# Shaping a minibinder against a NifX-family protein

The target is a predicted Fe-Mo cluster-binding protein of the NifX family from Hydrogenimonas thermophila.

Target sequence: MIVAVVTNSGKSVSNHIALAKNIAFYEFPKGNLIKIIPNPIMEKIKDNNIKLEKNPSGGRHLKTGKELPKFLAKEGADIFIAKQMGEGMKMNLIDLGIKPCLTQAQTIEDAIGELKCL

Starting binder sequence: GKNIQLEVLTENSPPNSDDELEEIPEKFATPEEAFAEGRRRFGEEGLYLAMAFSLETDELVAKELKQ

The two are predicted to dock like this:
């Protein structure tokens, strides 16, 4: 199975999904690192020509909960680990065959070792 | 006039459901004034992302990302 996790350094689980610099991919249960790639949501934020749709009720949307699950599915993730997730993101992950998994662990190693969503 | 809309993500924004920027109700004359107010209101450590939009064009004109 392939486990995806949001990270800045490649060692710690990020406190943020959209603002995490990278997404790390691991083979599970072996725990081997497959790759670390830039977070497409953060790359979108860095783009000076970005167009963001305004919410009728207020601020503009980053669309993290809709876009990141599609990206993870394209990269072949079976499991996505984060410290917190919105319900919309969890539903979009599940619809794409990706199991959402919450962790309180600080390191990726501990988060993978404690996979309780399985 | 004051044609700049400031929108932010801060330490007070919900973590891991950061799909929506917080709209700051005041308007600003320049992106620089907007960012200065954002840093004053939320602190430099608490202001994670600030975006300045033109009310005339509805386009992003500047952004500030915490390092």
């Amino acid at each position: 199975m392939i486990v995806a996790v949001v990270t800045n350094s490649g060692k710690s689980v990020s406190n943020h999904i959209a603002l995490a610099k990278n997404i790390a991919f691991y083979e599970f249960p072996k725990g081997n690192l497959i790759k670390i790639i830039p977070n497409p949501i953060m790359e979108k934020i860095k783009d000076n020509n970005i167009k963001l749709e305004k919410n009728p009720s207020g601020g503009r949307h980053l669309k993290t909960g809709k876009e990141l699950p599609k990206f993870l599915a394209k990269e072949g993730a079976d499991i996505f680990i984060a410290k917190q997730m919105g319900e919309g993101m969890k539903m979009n992950l599940i619809d794409l065959g990706i199991k959402p998994c919450l962790t309180q662990a600080q390191t990726i190693e501990d988060a993978i070792g404690e996979l309780k969503c399985l | 006039g004051k044609n700049i809309q400031l929108e932010v993500l801060t330490e007070n924004s919900p973590p891991n459901s950061d799909d929506e920027l917080e709209e700051i109700p005041e308007k600003f004359a320049t992106p620089e004034e907007a960012f200065a107010e954002g840093r004053r209101r939320f602190g430099e450590e608490g202001l994670y992302l600030a975006m300045a939009f033109s009310l005339e064009t509805d386009e992003l004109v500047a952004k500030e990302l915490k390092q």

All structures here are computed, and every effect on binding is estimated from those models rather than measured.

## 1. S17E

The first candidate carries S17E, and predicted binding is essentially unchanged. The binder's S17 sits in a loop and only grazes the target's G86, while the longer, charged glutamate finds no lasting partner. Little is lost or gained, so the starting binder remains the best design so far.

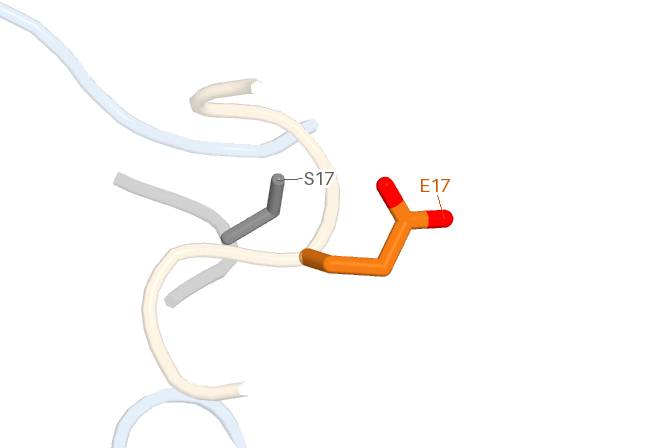
S17E, with the old binder laid onto the new pose, the old side chain gray and the new one orange; target residues, blue in close-ups, are too distant to appear here. These views use one predicted model apiece and draw its polar contacts as dashes; only those that persist from model to model count as bonds in the text.

## 2. L9M

L9M, in the binder's first strand, leaves predicted binding about the same. Leucine and methionine both rest against the target's L19, which suggests that either hydrophobic side chain can serve this contact. The mutation is not kept.

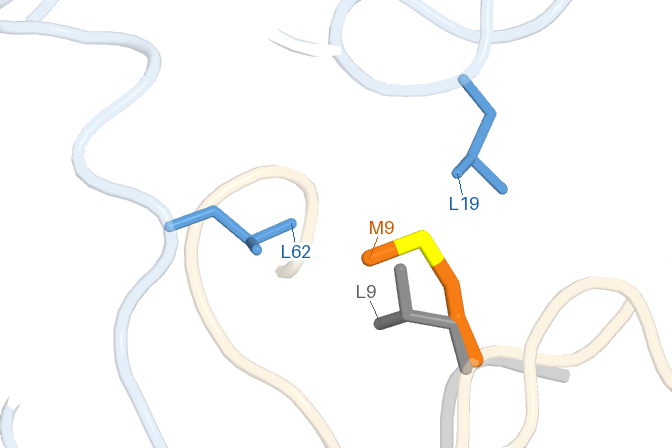
L9M beside the target's L19 and L62.

## 3. F53D

With F53D in the second strand, predicted binding is far weaker. The binder's F53 lies against the target's R60, and with aspartate there the complex can no longer be modelled reliably. An acid might seem a natural partner for arginine, but the binder's E7 and D58 already form salt bridges with it. The broad, nonpolar ring probably supplies something that another charge cannot, and F53 stays.

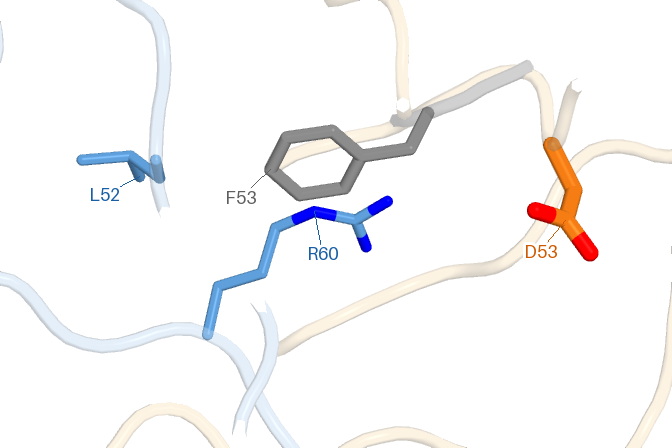
F53D laid onto the earlier design's pose, with the target's L52 and R60.

## 4. E20D and M51L

This candidate pairs E20D in a loop with M51L in the second strand, and predicted binding is weaker. Aspartate, one carbon shorter than glutamate, keeps the hydrogen bond to the target's N55 but loses the packing against its G59 and H61. Leucine hardly reaches the target's L52, where methionine sits snugly.

The binder's L49 gains a contact with the target's L19, evidently too little to compensate. Lost reach at either mutated position could explain the result, and neither mutation is kept.

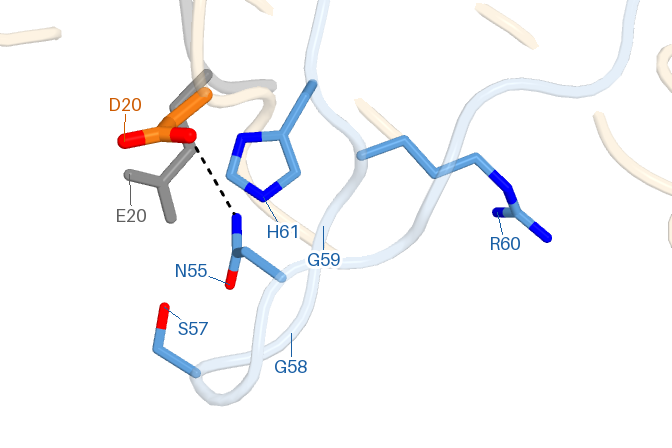
E20D among the target's N55, G59, H61 and their neighbours.

## 5. E7L and L9E

Placing E7L and L9E together in the first strand makes predicted binding weaker, and leaves no trustworthy pose from which to read new contacts. In the starting binder, E7 lies against the target's G59 and R60, holding R60 through both a salt bridge and a hydrogen bond to its backbone. A leucine side chain can make neither polar interaction. L9E, meanwhile, puts a charge where the binder meets the target's hydrophobic L19. Either mismatch may be responsible, and both mutations are dropped.

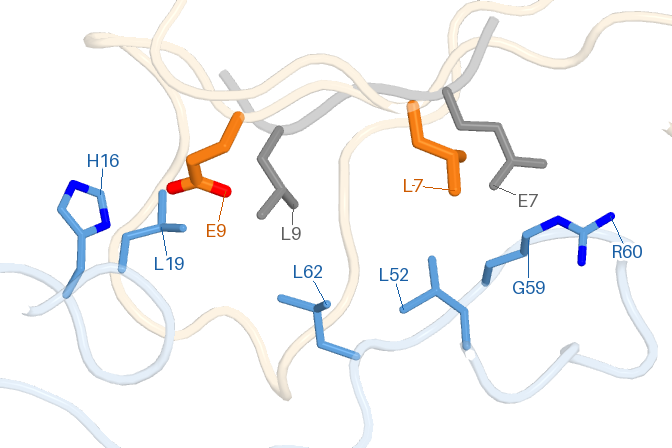
E7L and L9E, with the target's H16, L19, L52, G59, R60 and L62.

## 6. E59V

E59V, in the third strand, gives stronger predicted binding. The glutamate forms a salt bridge with the target's K51, whereas valine nestles against the target's N49, I50 and K51. Valine's branched side chain suits a strand, and its close packing may be worth more than a charge pair that competes with water.

Other contacts shift too. The binder's M51 takes over the target's I45 from L49, which now meets the target's L19. The binder's D18 gains a hydrogen bond to the backbone of the target's I17, while binder K63 loses one to target N48. This candidate becomes the best design so far.

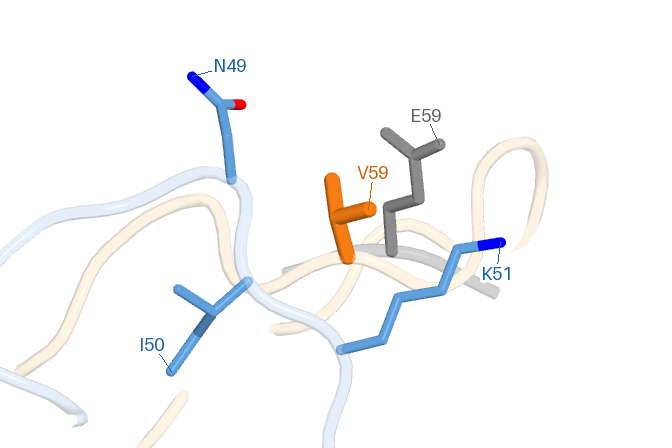
E59V beside the target's N49, I50 and K51.

## 7. S17E

Added to the E59V design, S17E makes no appreciable difference to predicted binding. Serine has no stable partner here, while E17 makes a backbone-to-backbone hydrogen bond with the target's G65 and leans on its G88 and M89. The binder's neighbouring D18 trades its bond to the target's I17 for contacts with target H61, L62 and K63, and binder E7 loses touch with target G59. The gains and losses may cancel, so a busier interface need not be a better one. S17 is retained.

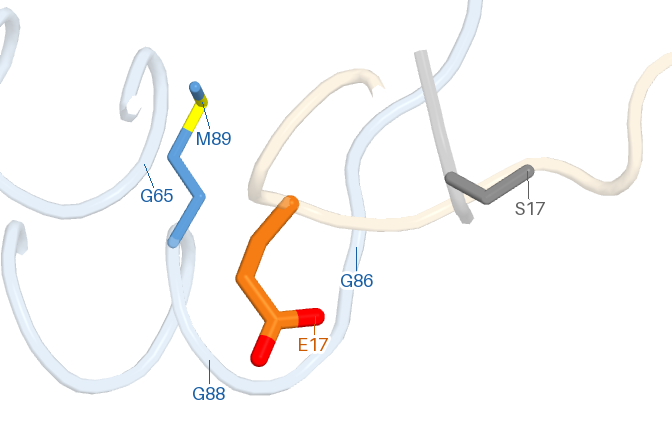
S17E with the target's G65, G86, G88 and M89, the old binder laid onto the new pose.

## 8. L65F

Predicted binding holds roughly level with L65F in the third strand. Both side chains sit against the target's M42, so the larger ring finds no additional partner. The binder's Q67 gains a hydrogen bond to the backbone of the target's L19, while binder L9 and Y48 lose their packing on that residue. The mutation is set aside.

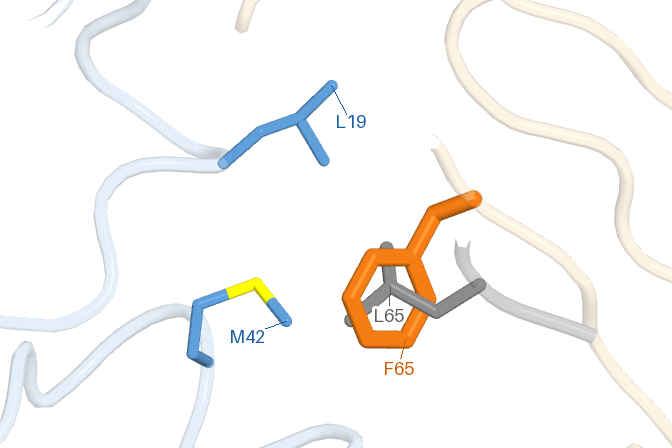
L65F near the target's L19 and M42.

## 9. G46L and V59E

Combining the loop mutation G46L with the reversion V59E makes predicted binding much weaker. The binder's G46 has no persistent target contact, V59 rests on the target's N49, I50 and K51, and the mutant cannot be placed with confidence.

Giving up valine probably costs something, yet the starting binder docks with E59, so the reversion is unlikely to be the whole story. Glycine allows backbone angles that leucine resists, and the loop may need them, although G46L is not tested alone. Neither mutation is carried forward.

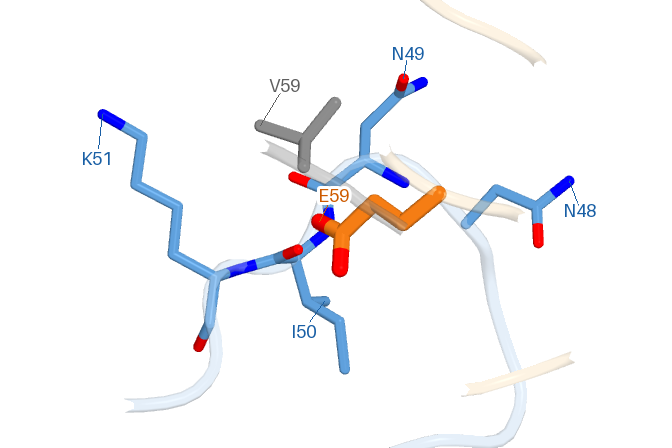
V59E laid onto the earlier design's pose, with the target's N48, N49, I50 and K51.

## 10. F53Y

F53Y adds a hydroxyl to the ring, and predicted binding is weaker. In the best design so far, F53 touches both L52 and R60 of the target, but tyrosine keeps only R60. The binder's D18 and D19 also lose hydrogen bonds, although its L49 and K63 regain earlier contacts. A polar tip seems poorly suited to the space beside the target's hydrophobic L52, so phenylalanine stays.

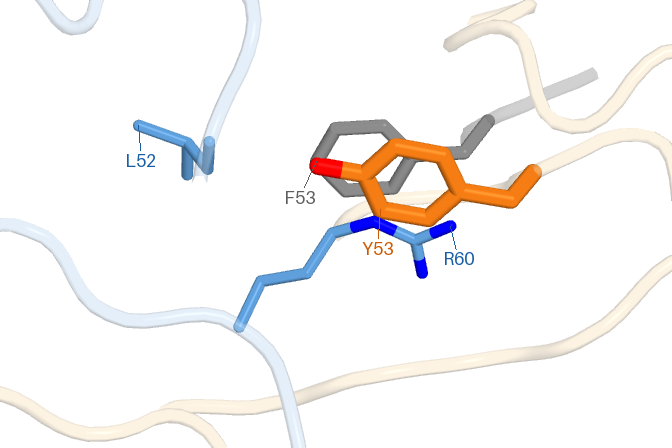
F53Y with the target's L52 and R60.

## 11. P14L and L47E

Two loop mutations, P14L and L47E, together make predicted binding stronger. Neither original residue holds a steady contact with the target. Now L14 lies against the target's M85 and G86, and E47 hydrogen-bonds to the target's N8 while touching its L19.

The binder's E11 and S13 also gain hydrogen bonds to the target's N15 and H16, respectively, as binder D18 and D19 lose some of theirs. Removing proline may let the loop settle differently, but the credit cannot be divided between the mutations. Both join E59V in the best design so far.

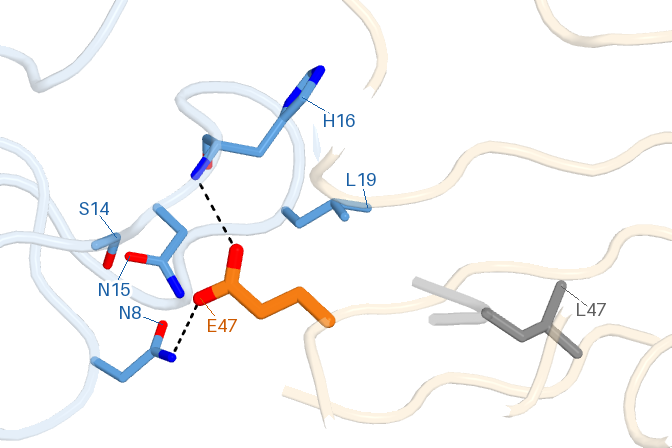
L47E with the target's N8, S14, N15, H16 and L19, the old binder laid onto the new pose.

## 12. S13P

Predicted binding weakens with S13P. The binder's S13 hydrogen-bonds to the target's H16 through both backbone and side chain, whereas proline merely brushes the target's Q84. Proline lacks both a backbone NH and a hydroxyl, and its rigid ring may also redirect the loop. Consistent with that, binder L14 leaves target M85 and G86, and binder P15 leaves target I17. Serine is kept.

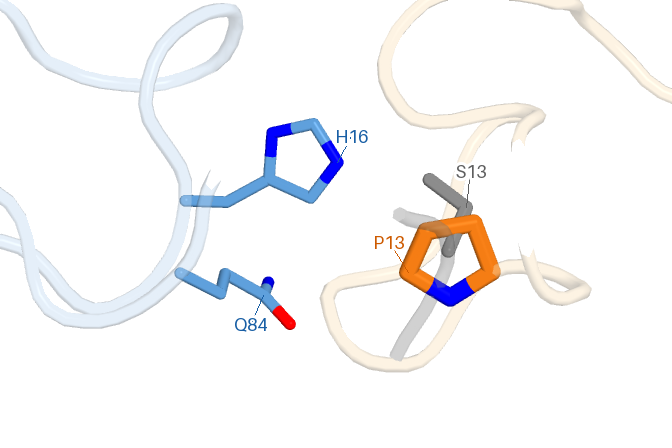
S13P near the target's H16 and Q84.

## 13. E47M

The E47M candidate shows weaker predicted binding. Glutamate engages the target's N8 and L19, while methionine, similar in length but nonpolar, settles on nothing. The binder's E11 also lets go of the target's N15, and new contacts from binder D19 and Y48 do not make up the difference. This suggests that a good hydrogen-bond acceptor matters at position 47, and E47 remains.

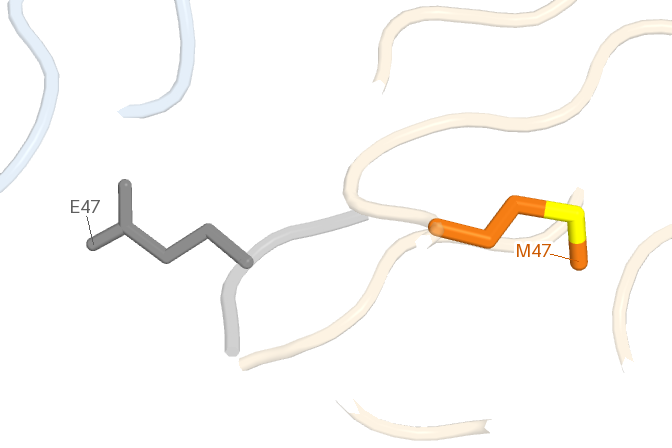
E47M, with the old binder laid onto the new pose and no target residue near enough to draw.

## 14. F53R

F53R leads to weaker predicted binding. Arginine still lies against the target's R60, but it brings two positive charges together and gives up the target's L52. The binder's E7 also loses its salt bridge and hydrogen bond to R60, so repulsion may be disturbing the surrounding network. F53 is retained, its nonpolar ring having fared better than acidic, polar and basic replacements.

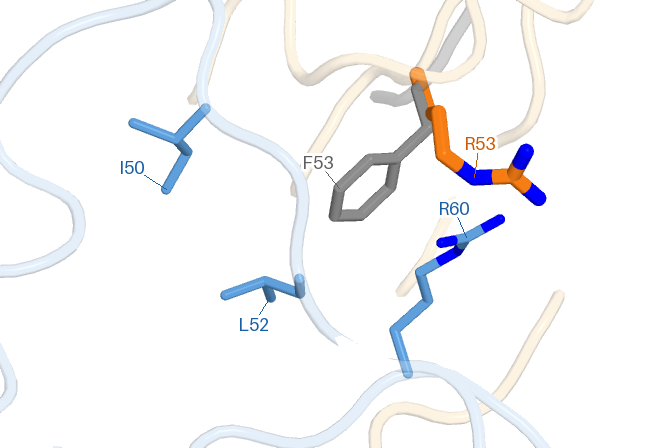
F53R with the target's I50, L52 and R60.

## 15. S17E

On the design carrying P14L, L47E and E59V, S17E makes predicted binding stronger. Here the binder's S17 already forms backbone hydrogen bonds with the target's G65 and K66 and rests against K66. Glutamate preserves these contacts and adds packing on the target's G88, while giving up serine's hydrogen bond to the target's N92. Elsewhere, binder E47 and L49 lose contact with target L19.

These exchanges do not clearly explain the gain. One possibility is that the longer side chain helps only once the loop is already seated on the target. S17E joins the best design so far.

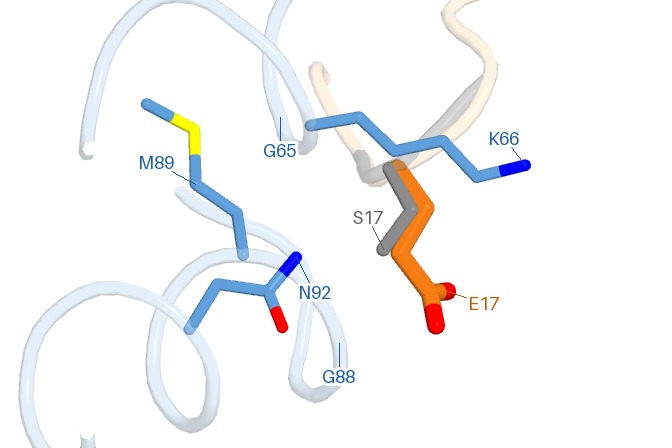
S17E among the target's G65, K66, G88, M89 and N92.

## 16. E44D

With E44D, predicted binding stays about where it is. Neither acid makes a lasting target contact from this binder loop, so shortening the side chain presumably has little to disturb. The mutation is not adopted.

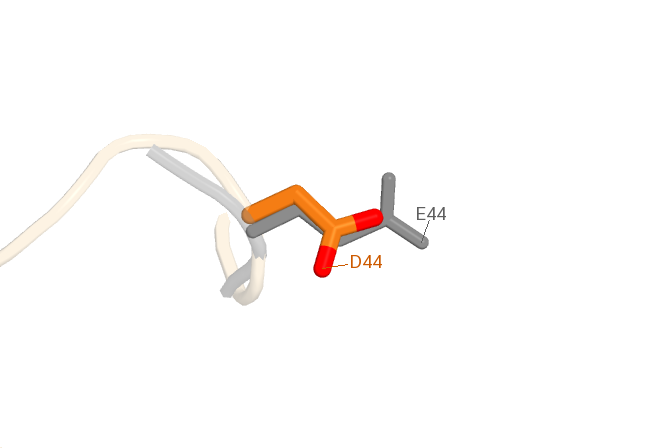
E44D, with no target residue close enough to show.

## 17. N12K and S54D

N12K in a loop and S54D in the second strand leave predicted binding much the same. The binder's N12 only skims the target's Q84, and lysine finds no regular partner. Position 54 does not engage the target as either serine or aspartate, despite being next to the sensitive F53. Neither mutation is kept.

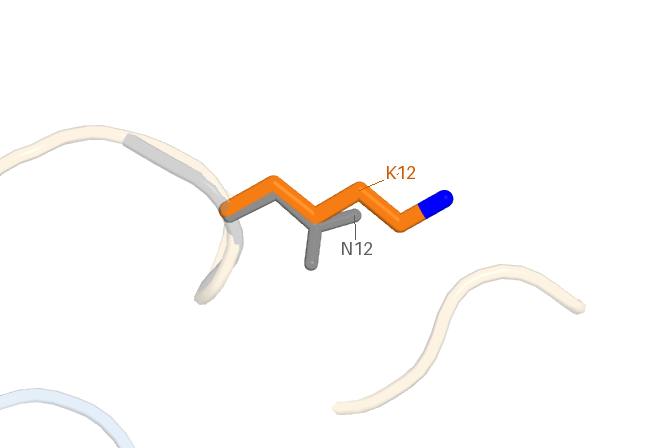
N12K, with no target residue within drawing distance.

## The resulting design

The best design overall is candidate 15, which carries P14L, S17E, L47E and E59V. Its predicted binding is far stronger than that of the starting binder, and its interface is modelled with confidence.

Final binder sequence: GKNIQLEVLTENSLPNEDDELEEIPEKFATPEEAFAEGRRRFGEEGEYLAMAFSLETDVLVAKELKQ

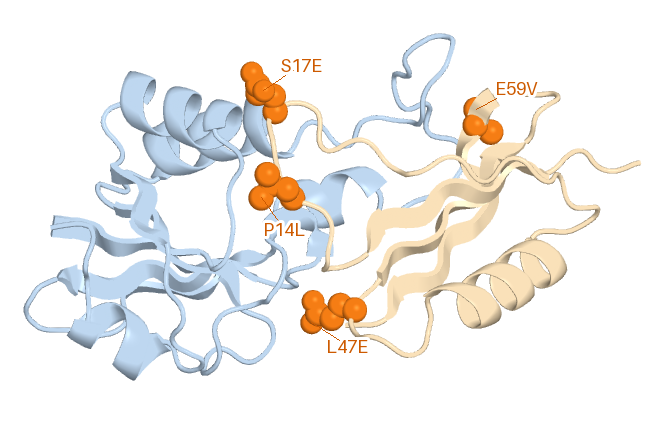
The whole final complex, with the target pale blue, the binder pale orange and the side chains that differ from the start as orange spheres.

## What this target wants from a binder

Around the target's R60, the predictions favor acids at binder positions 7 and 58 and phenylalanine at 53, which also reaches the target's L52. Hydrophobic side chains carry much of the remaining strand surface: binder V59 meets target N49 to K51, binder L49 and M51 meet target I45, binder L9 meets target L19, and binder L65 meets target M42. Methionine at 9 and phenylalanine at 65 are tolerated without predicted benefit.

In the binder's loops, the models favor serine at 13 for the target's H16, and glutamate at 47 for the target's N8, accompanied by leucine at 14. Binder residues 15 to 21 hold the target largely through backbone hydrogen bonds, and context matters there: glutamate at 17 helps only after P14L and L47E are in place.

The predictions argue against a charge or hydroxyl at binder position 53, proline at 13 and methionine at 47. They also disfavor E7L with L9E, E20D with M51L, and G46L with V59E, each judged as a pair. Mutations at positions with little or no target contact in the final design, such as 12, 44 and 54, bring no predicted gain.